# Varying a minibinder against Bacillus DnaB

The target was the Bacillus replication initiation and membrane attachment protein DnaB, possibly just one domain of it.

Target sequence: MLSTTSVLKEKERRLVQYLEVYSTAEILKEVEKYLPSPQVNSEIIDKLSEINIPQPVINTLIIYDLTINKDEPLSNKTLKYAELCKKSNISNAQDAISFFKQYHLSNMIH

Starting binder: NLIKYLKKKIKKAEKEAKEVEKKIKEEEEEEEEEEEEEEESSSLIFLKILSGAIRTLIEIYAEALKYLIEDDKDVSEELIELYKKALKLLDLLN

Modelled complex:
């Protein structure tokens, strides 16, 4: 069962706090340091800003995209996720993480 | 298929988590040596964010495996062993 029937785990709570506090610019600066290549797709970043979703949601998408697609972060998949978050009225990091878990799990099973 | 996909993803997540945790330990030792204030550097905080995100991914993979076992018409030994590995990784990364 992938419901929120229990209190958010402490480690996930701390992750949420970080995603809420940090600016997207700060996170992108660290992403560039972390990657073996200095390429972060500026076109995708520009398009993300145009979708007009809250900064914590953008931060969440960036971090999870980095963990899934380490070799090519910030792709058209990131934009698809951002549009889904907007359609679903996802407005904060905690809801973005919960939405990501549900959506990602559903796609794997089905 | 899905079991093979999850096996690859869990192996990749384990490797990345260990790499990130190693960088966290290295950076914490460097900050202690410099007698820095309690405030963590932005780089250390970022690495901890990544570690948390990777752990969350392993939780998702474990939930997918649990679903397959519980929904199962034919549970393989491979599926059970992979699920046990995912749970063990979550304990190690906690």
């Amino acid at each position: 069962m992938l419901s929120t029937t229990s209190v958010l785990k402490e480690k996930e709570r701390r992750l949420v706090q970080y995603l809420e506090v940090y600016s997207t610019a700060e996170i992108l600066k660290e992403v560039e340091k972390y990657l073996p290549s200095p390429q972060v797709n500026s076109e995708i970043i520009d398009k993300l800003s145009e979708i007009n979703i809250p900064q914590p949601v953008i931060n969440t998408l960036i971090i999870y995209d980095l963990t899934i697609n380490k070799d090519e972060p910030l792709s058209n998949k990131t934009l698809k996720y951002a549009e889904l978050c907007k359609k679903s009225n996802i407005s904060n990091a905690q809801d973005a993480i919960s939405f990501f878990k549900q959506y990602h799990l559903s796609n794997m099973i089905h | 298929n899905l079991i093979k996909y999850l096996k690859k993803k869990i192996k990749k997540a384990e490797k990345e988590a260990k790499e990130v945790e190693k960088k966290i330990k290295e950076e914490e030792e460097e900050e202690e040596e410099e007698e820095e204030e309690e405030e963590e550097s932005s780089s250390l905080i970022f690495l901890k964010i990544l570690s948390g995100a990777i752990r969350t991914l392993i939780e998702i993979y474990a939930e997918a495996l649990k679903y397959l076992i519980e929904d199962d018409k034919d549970v393989s030994e491979e599926l059970i062993e992979l699920y046990k590995k995912a749970l063990k990784l979550l304990d190690l990364l906690n």

Every structure and every effect on binding described here came from computation, not from measurement.

## 1. I49M

Ile49, in the binder's second helix, rested against the target's Leu15, Tyr18 and Ile63. With methionine there, predicted affinity increased, and the variant became the working design. Met49 kept those contacts and also reached Tyr22 and Ile27, probably because its longer, flexible chain filled more of this hydrophobic patch.

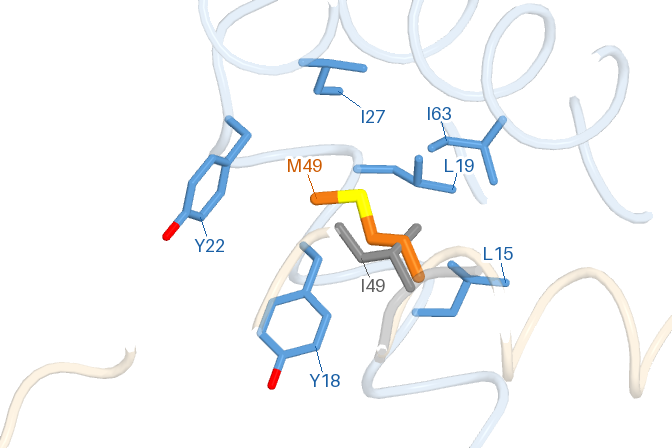
I49M beside Leu15, Tyr18, Tyr22, Ile27 and Ile63, with the old side chain gray, the new one orange and target residues blue. Here and below, any dashes link polar atoms that lie close in one sampled model; the discussion ignores those that don't recur across predictions.

## 2. S42K + S43T + K85Y

In helix 2, Ser42 hydrogen-bonded to the target's Glu30 and Ser43 grazed it, while Lys85 in helix 3 had no lasting contact. The variant scored level with the working design and was set aside. Lys42 met Tyr22 and formed a salt bridge with Glu26, Thr43 hydrogen-bonded to Glu30 and Lys33, and Tyr85 stayed clear. Such exposed polar pairings may gain little over contact with water.

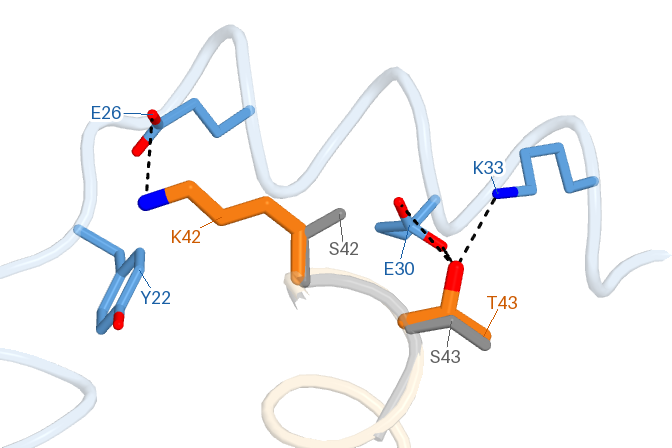
S42K and S43T with the target's Tyr22, Glu26, Glu30 and Lys33.

## 3. V20A + S42K + F46V

Val20 in helix 1 brushed the target's Tyr34, Ser42 bonded to Glu30, and Phe46 in helix 2 lay against Glu30, Val31, Tyr34, Ile63 and Leu66. The prediction hardly moved, so the working design stood. Ala20 lost touch and Val46 reached only Glu30. New salt bridges, from Lys42 to the target's Glu26 and from the binder's Glu16 to Lys70, may have offset the lost packing.

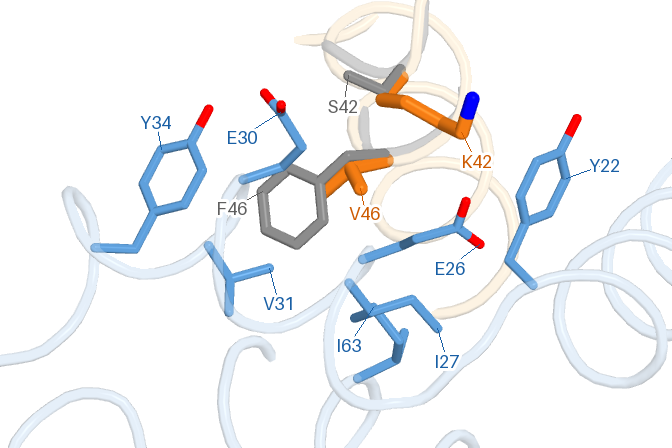
F46V and S42K near the target's Glu26, Glu30, Val31, Tyr34 and Ile63.

## 4. E19D + S43L + L93E

Glu19 in helix 1 and Ser43 only skimmed the target's Lys70 and Glu30, respectively, while Leu93 in helix 3 made a backbone hydrogen bond to Lys11. The calculation showed no real preference, and the changes were dropped. Asp19 and Glu93 had no steady partners and Leu43 still just skimmed Glu30, suggesting that the original contacts mattered little.

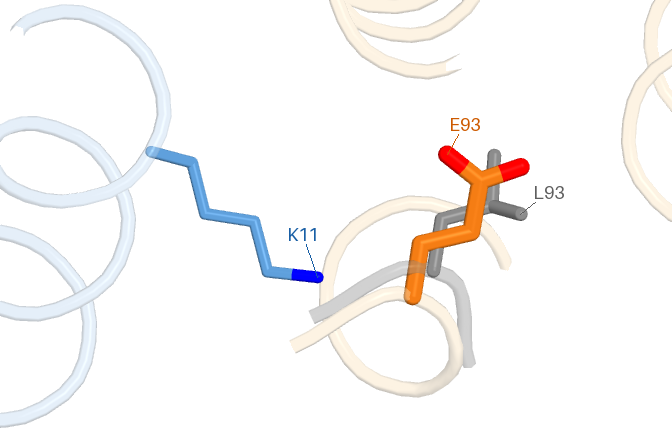
L93E next to the target's Lys11.

## 5. L2V + L47N + Y67R

The binder's Leu2, in helix 1, touched the target's Met108, and in helix 2 its Leu47 and Tyr67 touched Tyr34 and Ile109, respectively. Predicted affinity held steady, and nothing was kept. Val2 hardly reached Met108 and Asn47 left Tyr34, but Arg67 lay against Leu105 and Ile109. Arginine's long aliphatic stem could plausibly stand in for a ring there.

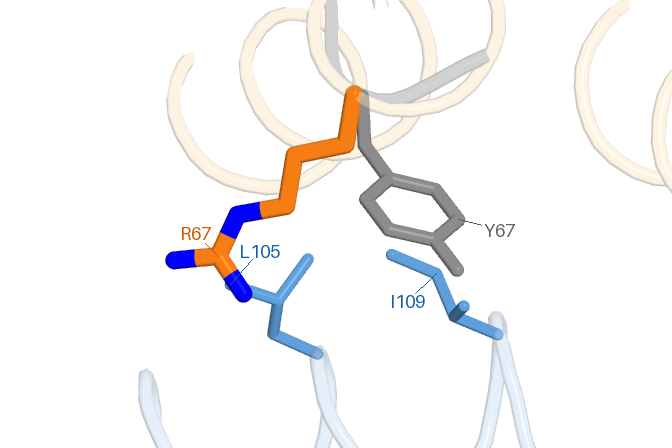
Y67R against the target's Leu105 and Ile109.

## 6. Y5E + E16P + L47A

In helix 1, Tyr5 leaned on the target's Met108 and Glu16 grazed Thr67 and Lys70; Leu47 contacted Tyr34. This variant scored far below the working design and was discarded. It could not be placed reliably on the target, so its contacts were unknown. Proline may have disrupted helix 1, and glutamate may have suited Met108 poorly, but neither change was tested alone.

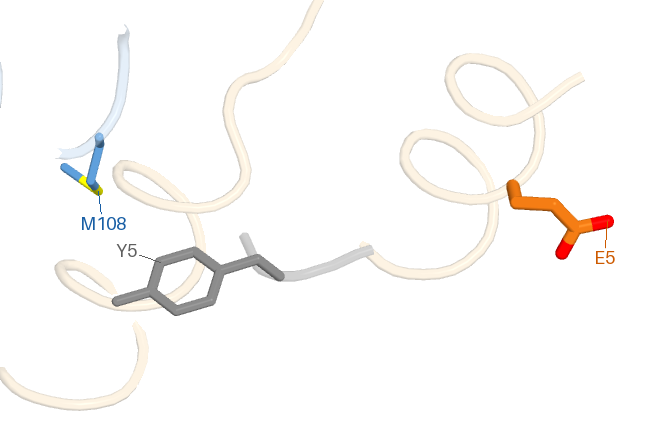
Y5E near the target's Met108, with the variant laid onto the earlier design's pose.

## 7. S43T

Ser43, early in helix 2, made only glancing contact with the target's Glu30. Threonine came out even in the prediction and was not adopted. It hydrogen-bonded to Glu30 and Lys33, as in variant 2, again suggesting that polar bonds at this edge added little.

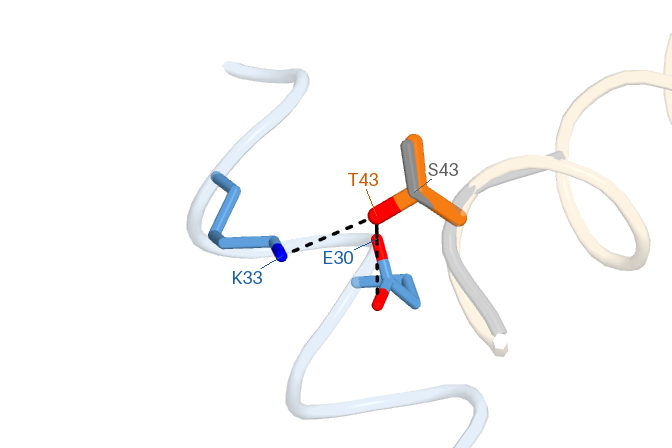
S43T with the target's Glu30 and Lys33.

## 8. L47N + I60L + L90P

Leu47 touched the target's Tyr34, and Ile60, further along helix 2, nestled among Phe100, Lys101, His104, Leu105 and Met108. Leu90 in helix 3 had no regular partner. The variant scored about the same and was left behind. Asn47 and Pro90 made no steady contact, while Leu60 kept all its neighbors except Phe100, apparently an adequate hydrophobic substitute.

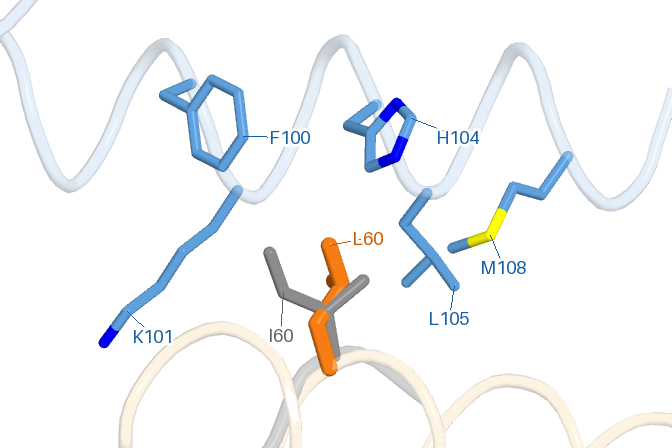
I60L among the target's Phe100, Lys101, His104, Leu105 and Met108.

## 9. D91L

Asp91, near the end of helix 3, had no persistent contact with the target. Leucine left predicted affinity essentially unchanged and was not retained. It only brushed the target's Leu8, probably too lightly to bury much surface.

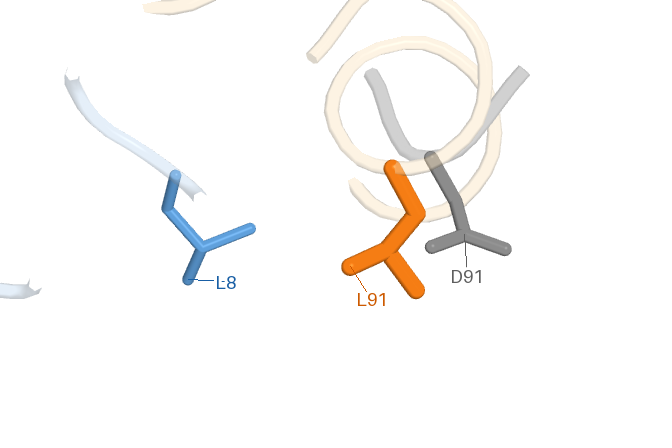
D91L near the target's Leu8.

## 10. A53K

Ala53, midway along helix 2, sat against the target's Tyr64. Lysine was disfavored by the calculation, so alanine stayed. Lys53 touched Ile63 and Tyr64 and hydrogen-bonded to the backbone of Leu66, but the binder's Leu50 lost Leu66, and Ile54 and Leu57 lost Thr67. The long, charged side chain seemed to crowd its neighbors off the target.

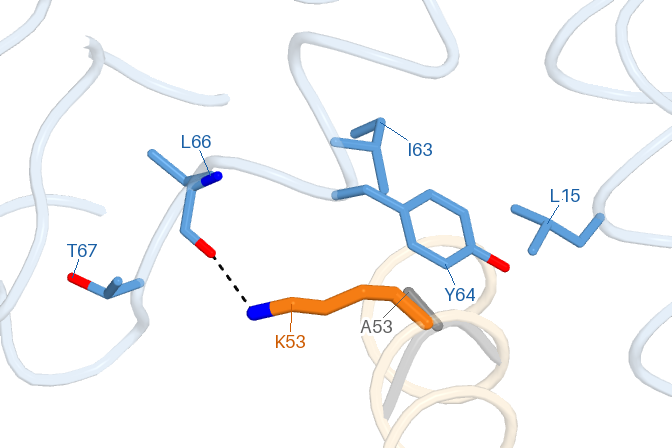
A53K with the target's Ile63, Tyr64, Leu66 and Thr67.

## 11. I54L + L93D + N94I

Ile54 in helix 2 contacted the target's Thr67, Leu93 bonded through the backbone to Lys11, and the terminal Asn94 grazed Val7 and Lys11. The prediction was a near tie, leaving the working design in place. Leu54 kept Thr67, Asp93 formed a salt bridge with Lys11, and Ile94 had no stable contact. Trading one polar link for another at the binder's tip probably mattered little.

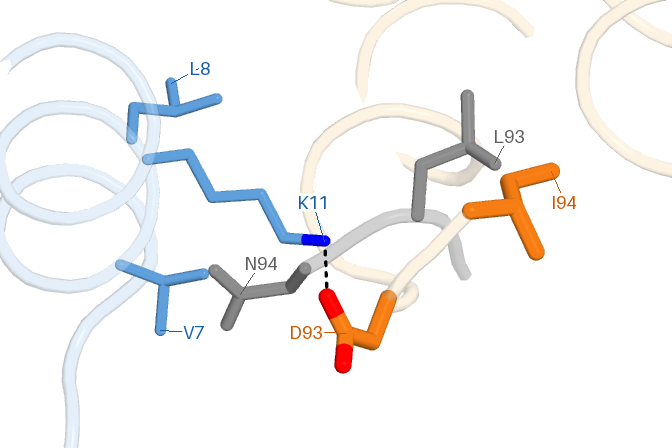
L93D and N94I near the target's Val7, Leu8 and Lys11.

## 12. S43N + R55I + N94E

Arg55 in helix 2 lay against the target's Leu8, while Ser43 skimmed Glu30 and Asn94 skimmed Val7 and Lys11. The variant came out neither ahead nor behind in the prediction and went no further. Ile55 rested on Lys11 instead, perhaps an even exchange of nonpolar contact. Asn43 and Glu94 remained marginal.

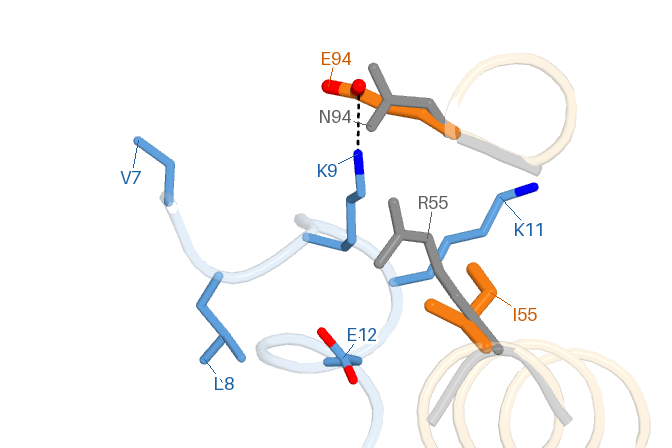
R55I and N94E beside the target's Val7, Leu8 and Lys11.

## 13. F46D

The ring of Phe46 covered the target's Val31, Tyr34, Ile63 and Leu66, next to Glu30. With aspartate, predicted affinity decreased sharply, and the change was rejected. Asp46 touched only Tyr34 and the similarly charged Glu30, and the binder's Ile54 lost Thr67. Since valine had been tolerated in variant 3, albeit with other changes, the likely problem was a negative charge beside Glu30 in hydrophobic surroundings, more than the missing ring.

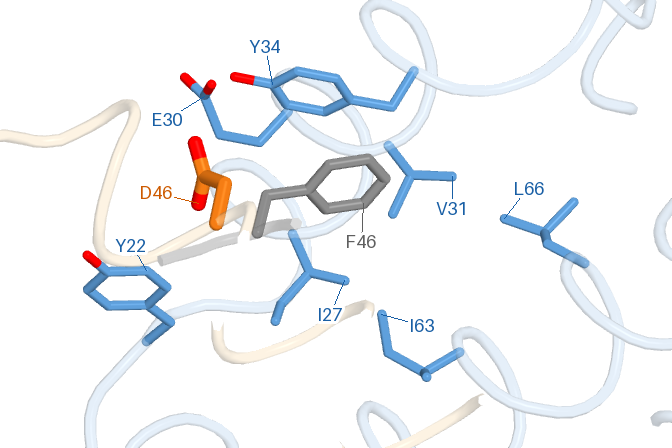
F46D with the target's Glu30, Val31, Tyr34, Ile63 and Leu66.

## 14. E59L

Glu59 in helix 2 formed a salt bridge with the target's Lys101 but also sat near the negative Glu12. Leucine scored on a par with it and was not taken up. Leu59 scarcely reached Lys101, so the loss of an attraction and a repulsion may have canceled out.

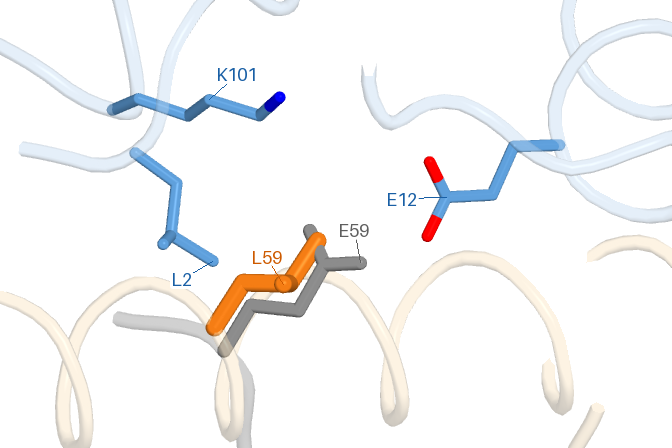
E59L near the target's Glu12 and Lys101.

## 15. R55H + L57M + E59K

Along helix 2, Arg55 touched the target's Leu8, Leu57 contacted Thr67, Ile68 and Phe100, and Glu59 paired with Lys101 near Glu12. Predicted affinity was little altered, and the working design remained. His55 met Leu8 and Lys11, and Met57 exchanged Thr67 for Tyr64. Lys59 sat near the positive Lys101, but reversing the charge also removed the repulsion with Glu12, possibly another even trade.

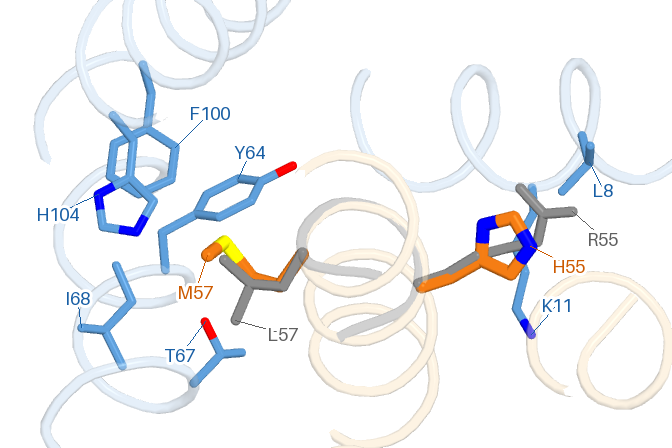
L57M and R55H with the target's Leu8, Lys11, Tyr64, Thr67, Ile68 and Phe100.

## 16. I60F

Ile60 occupied the patch formed by the target's Phe100, Lys101, His104, Leu105 and Met108. The calculation rated phenylalanine about equal, so isoleucine was kept. Phe60 lost Phe100 and Met108, and nearby contacts shifted: the binder's Tyr61 gained a hydrogen bond to His104, while Thr56 no longer lay against Tyr64 and Lys101. The ring seemed to rearrange the packing without improving it.

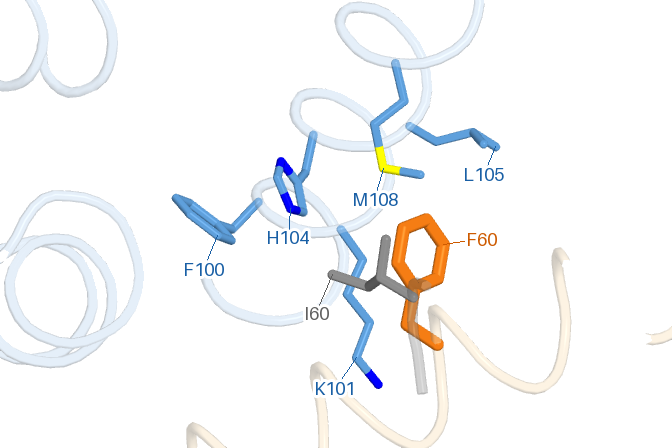
I60F among the target's Phe100, Lys101, His104, Leu105 and Met108.

## 17. L2I

At the start of helix 1, the binder's Leu2 touched the target's Met108. Isoleucine made no appreciable difference to the prediction and was passed over. It just grazed Met108, like valine in variant 5, suggesting that this contact was dispensable.

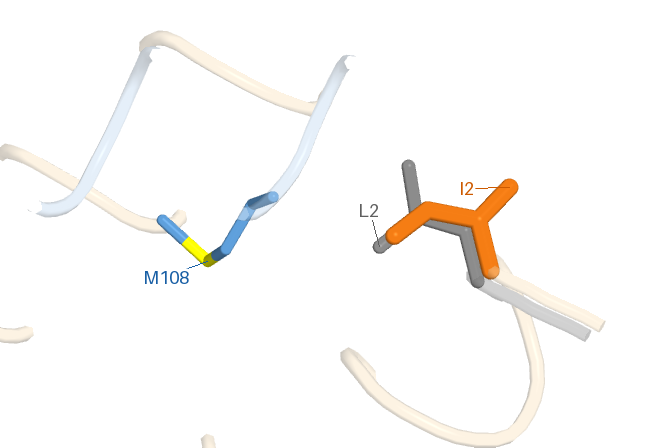
L2I beside the target's Met108.

## 18. S42K + R55F + T56I

Ser42 hydrogen-bonded to the target's Glu30 and Arg55 lay on Leu8. Its helix 2 neighbor Thr56 touched Tyr64 and Lys101, hydrogen-bonding to the tyrosine. This variant came out ahead in the prediction and became the working design.

Lys42 contacted Tyr22 and Glu30 and formed a salt bridge with Glu26. Phe55 lay against Lys9 and Lys11, and Ile56 against Glu12, Ile97 and Lys101. The binder's Ser51 also gained a hydrogen bond to Lys11, and Ala53 shifted from Tyr64 to Thr67. The new hydrophobic pair may have helped by covering Ile97 and the aliphatic stems of the charged residues. S42K had brought no gain in variants 2 and 3, but no change here was tested alone, so credit belonged to the combination.

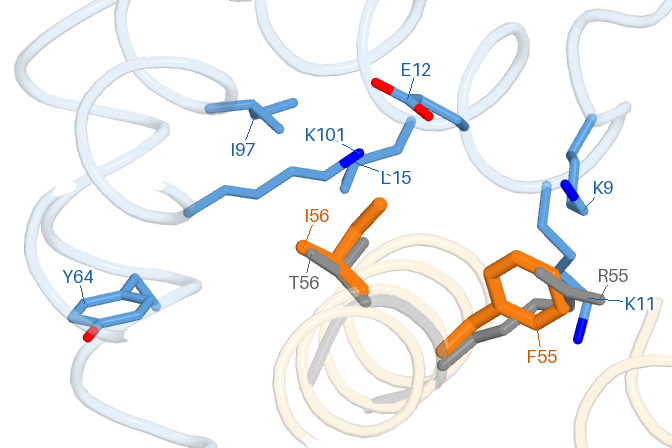
T56I and R55F with the target's Lys9, Lys11, Glu12, Tyr64, Ile97 and Lys101.

## 19. I45V + L57K + D91L

In helix 2, Ile45 touched the target's Tyr18 and Tyr22, and Leu57 touched Thr67 and Ile68; Asp91 had no steady partner. The variant scored close to the new working design and did not replace it. Val45 kept both tyrosines and Leu91 stayed clear. Lys57 preserved leucine's contacts, presumably through its stem, and added a hydrogen bond to the backbone of Thr67.

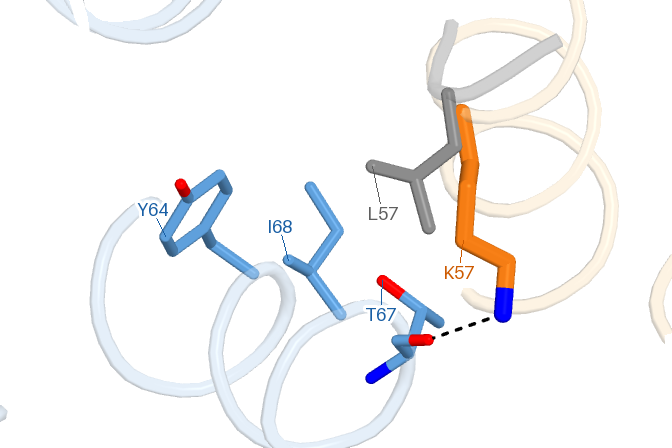
L57K beside the target's Tyr64, Thr67 and Ile68.

## What the predictions favor

The best design was variant 18, carrying S42K + I49M + R55F + T56I. It scored above the starting binder, and its interface was modelled with confidence.

Final binder: NLIKYLKKKIKKAEKEAKEVEKKIKEEEEEEEEEEEEEEESKSLIFLKMLSGAIFILIEIYAEALKYLIEDDKDVSEELIELYKKALKLLDLLN

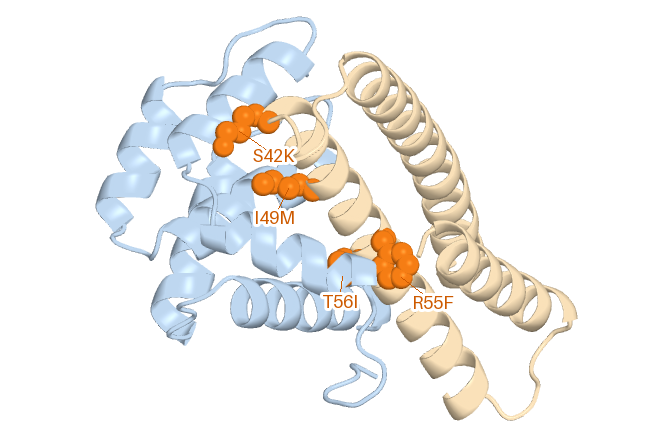
The final complex, with the target pale blue, the binder pale orange and side chains that differ from the start as orange spheres.

The predictions favored a largely hydrophobic face on binder helix 2. Position 49 gave the clearest lesson, with methionine reaching across the target's Leu15, Tyr18, Tyr22, Ile27 and Ile63. Position 46 suited a nonpolar residue near Val31, Tyr34 and Leu66, and position 53 did better with small alanine than with lysine. Phe55 and Ile56, facing the target's Lys9, Lys11, Ile97 and Lys101, were favored as a set with Lys42 beside Glu26.

Binder positions 45, 50, 54, 57 and 60 completed this face. Position 60 accepted several hydrophobic shapes, and 57 tolerated long side chains, even lysine. Extra polar bonds at 43 and 93 brought no predicted gain.

The calculations argued against a negative charge at 46 and a long, charged residue at 53. Less certainly, given that the changes came together with L47A, they also argued against proline within helix 1 or glutamate in place of the binder's Tyr5 beside the target's Met108.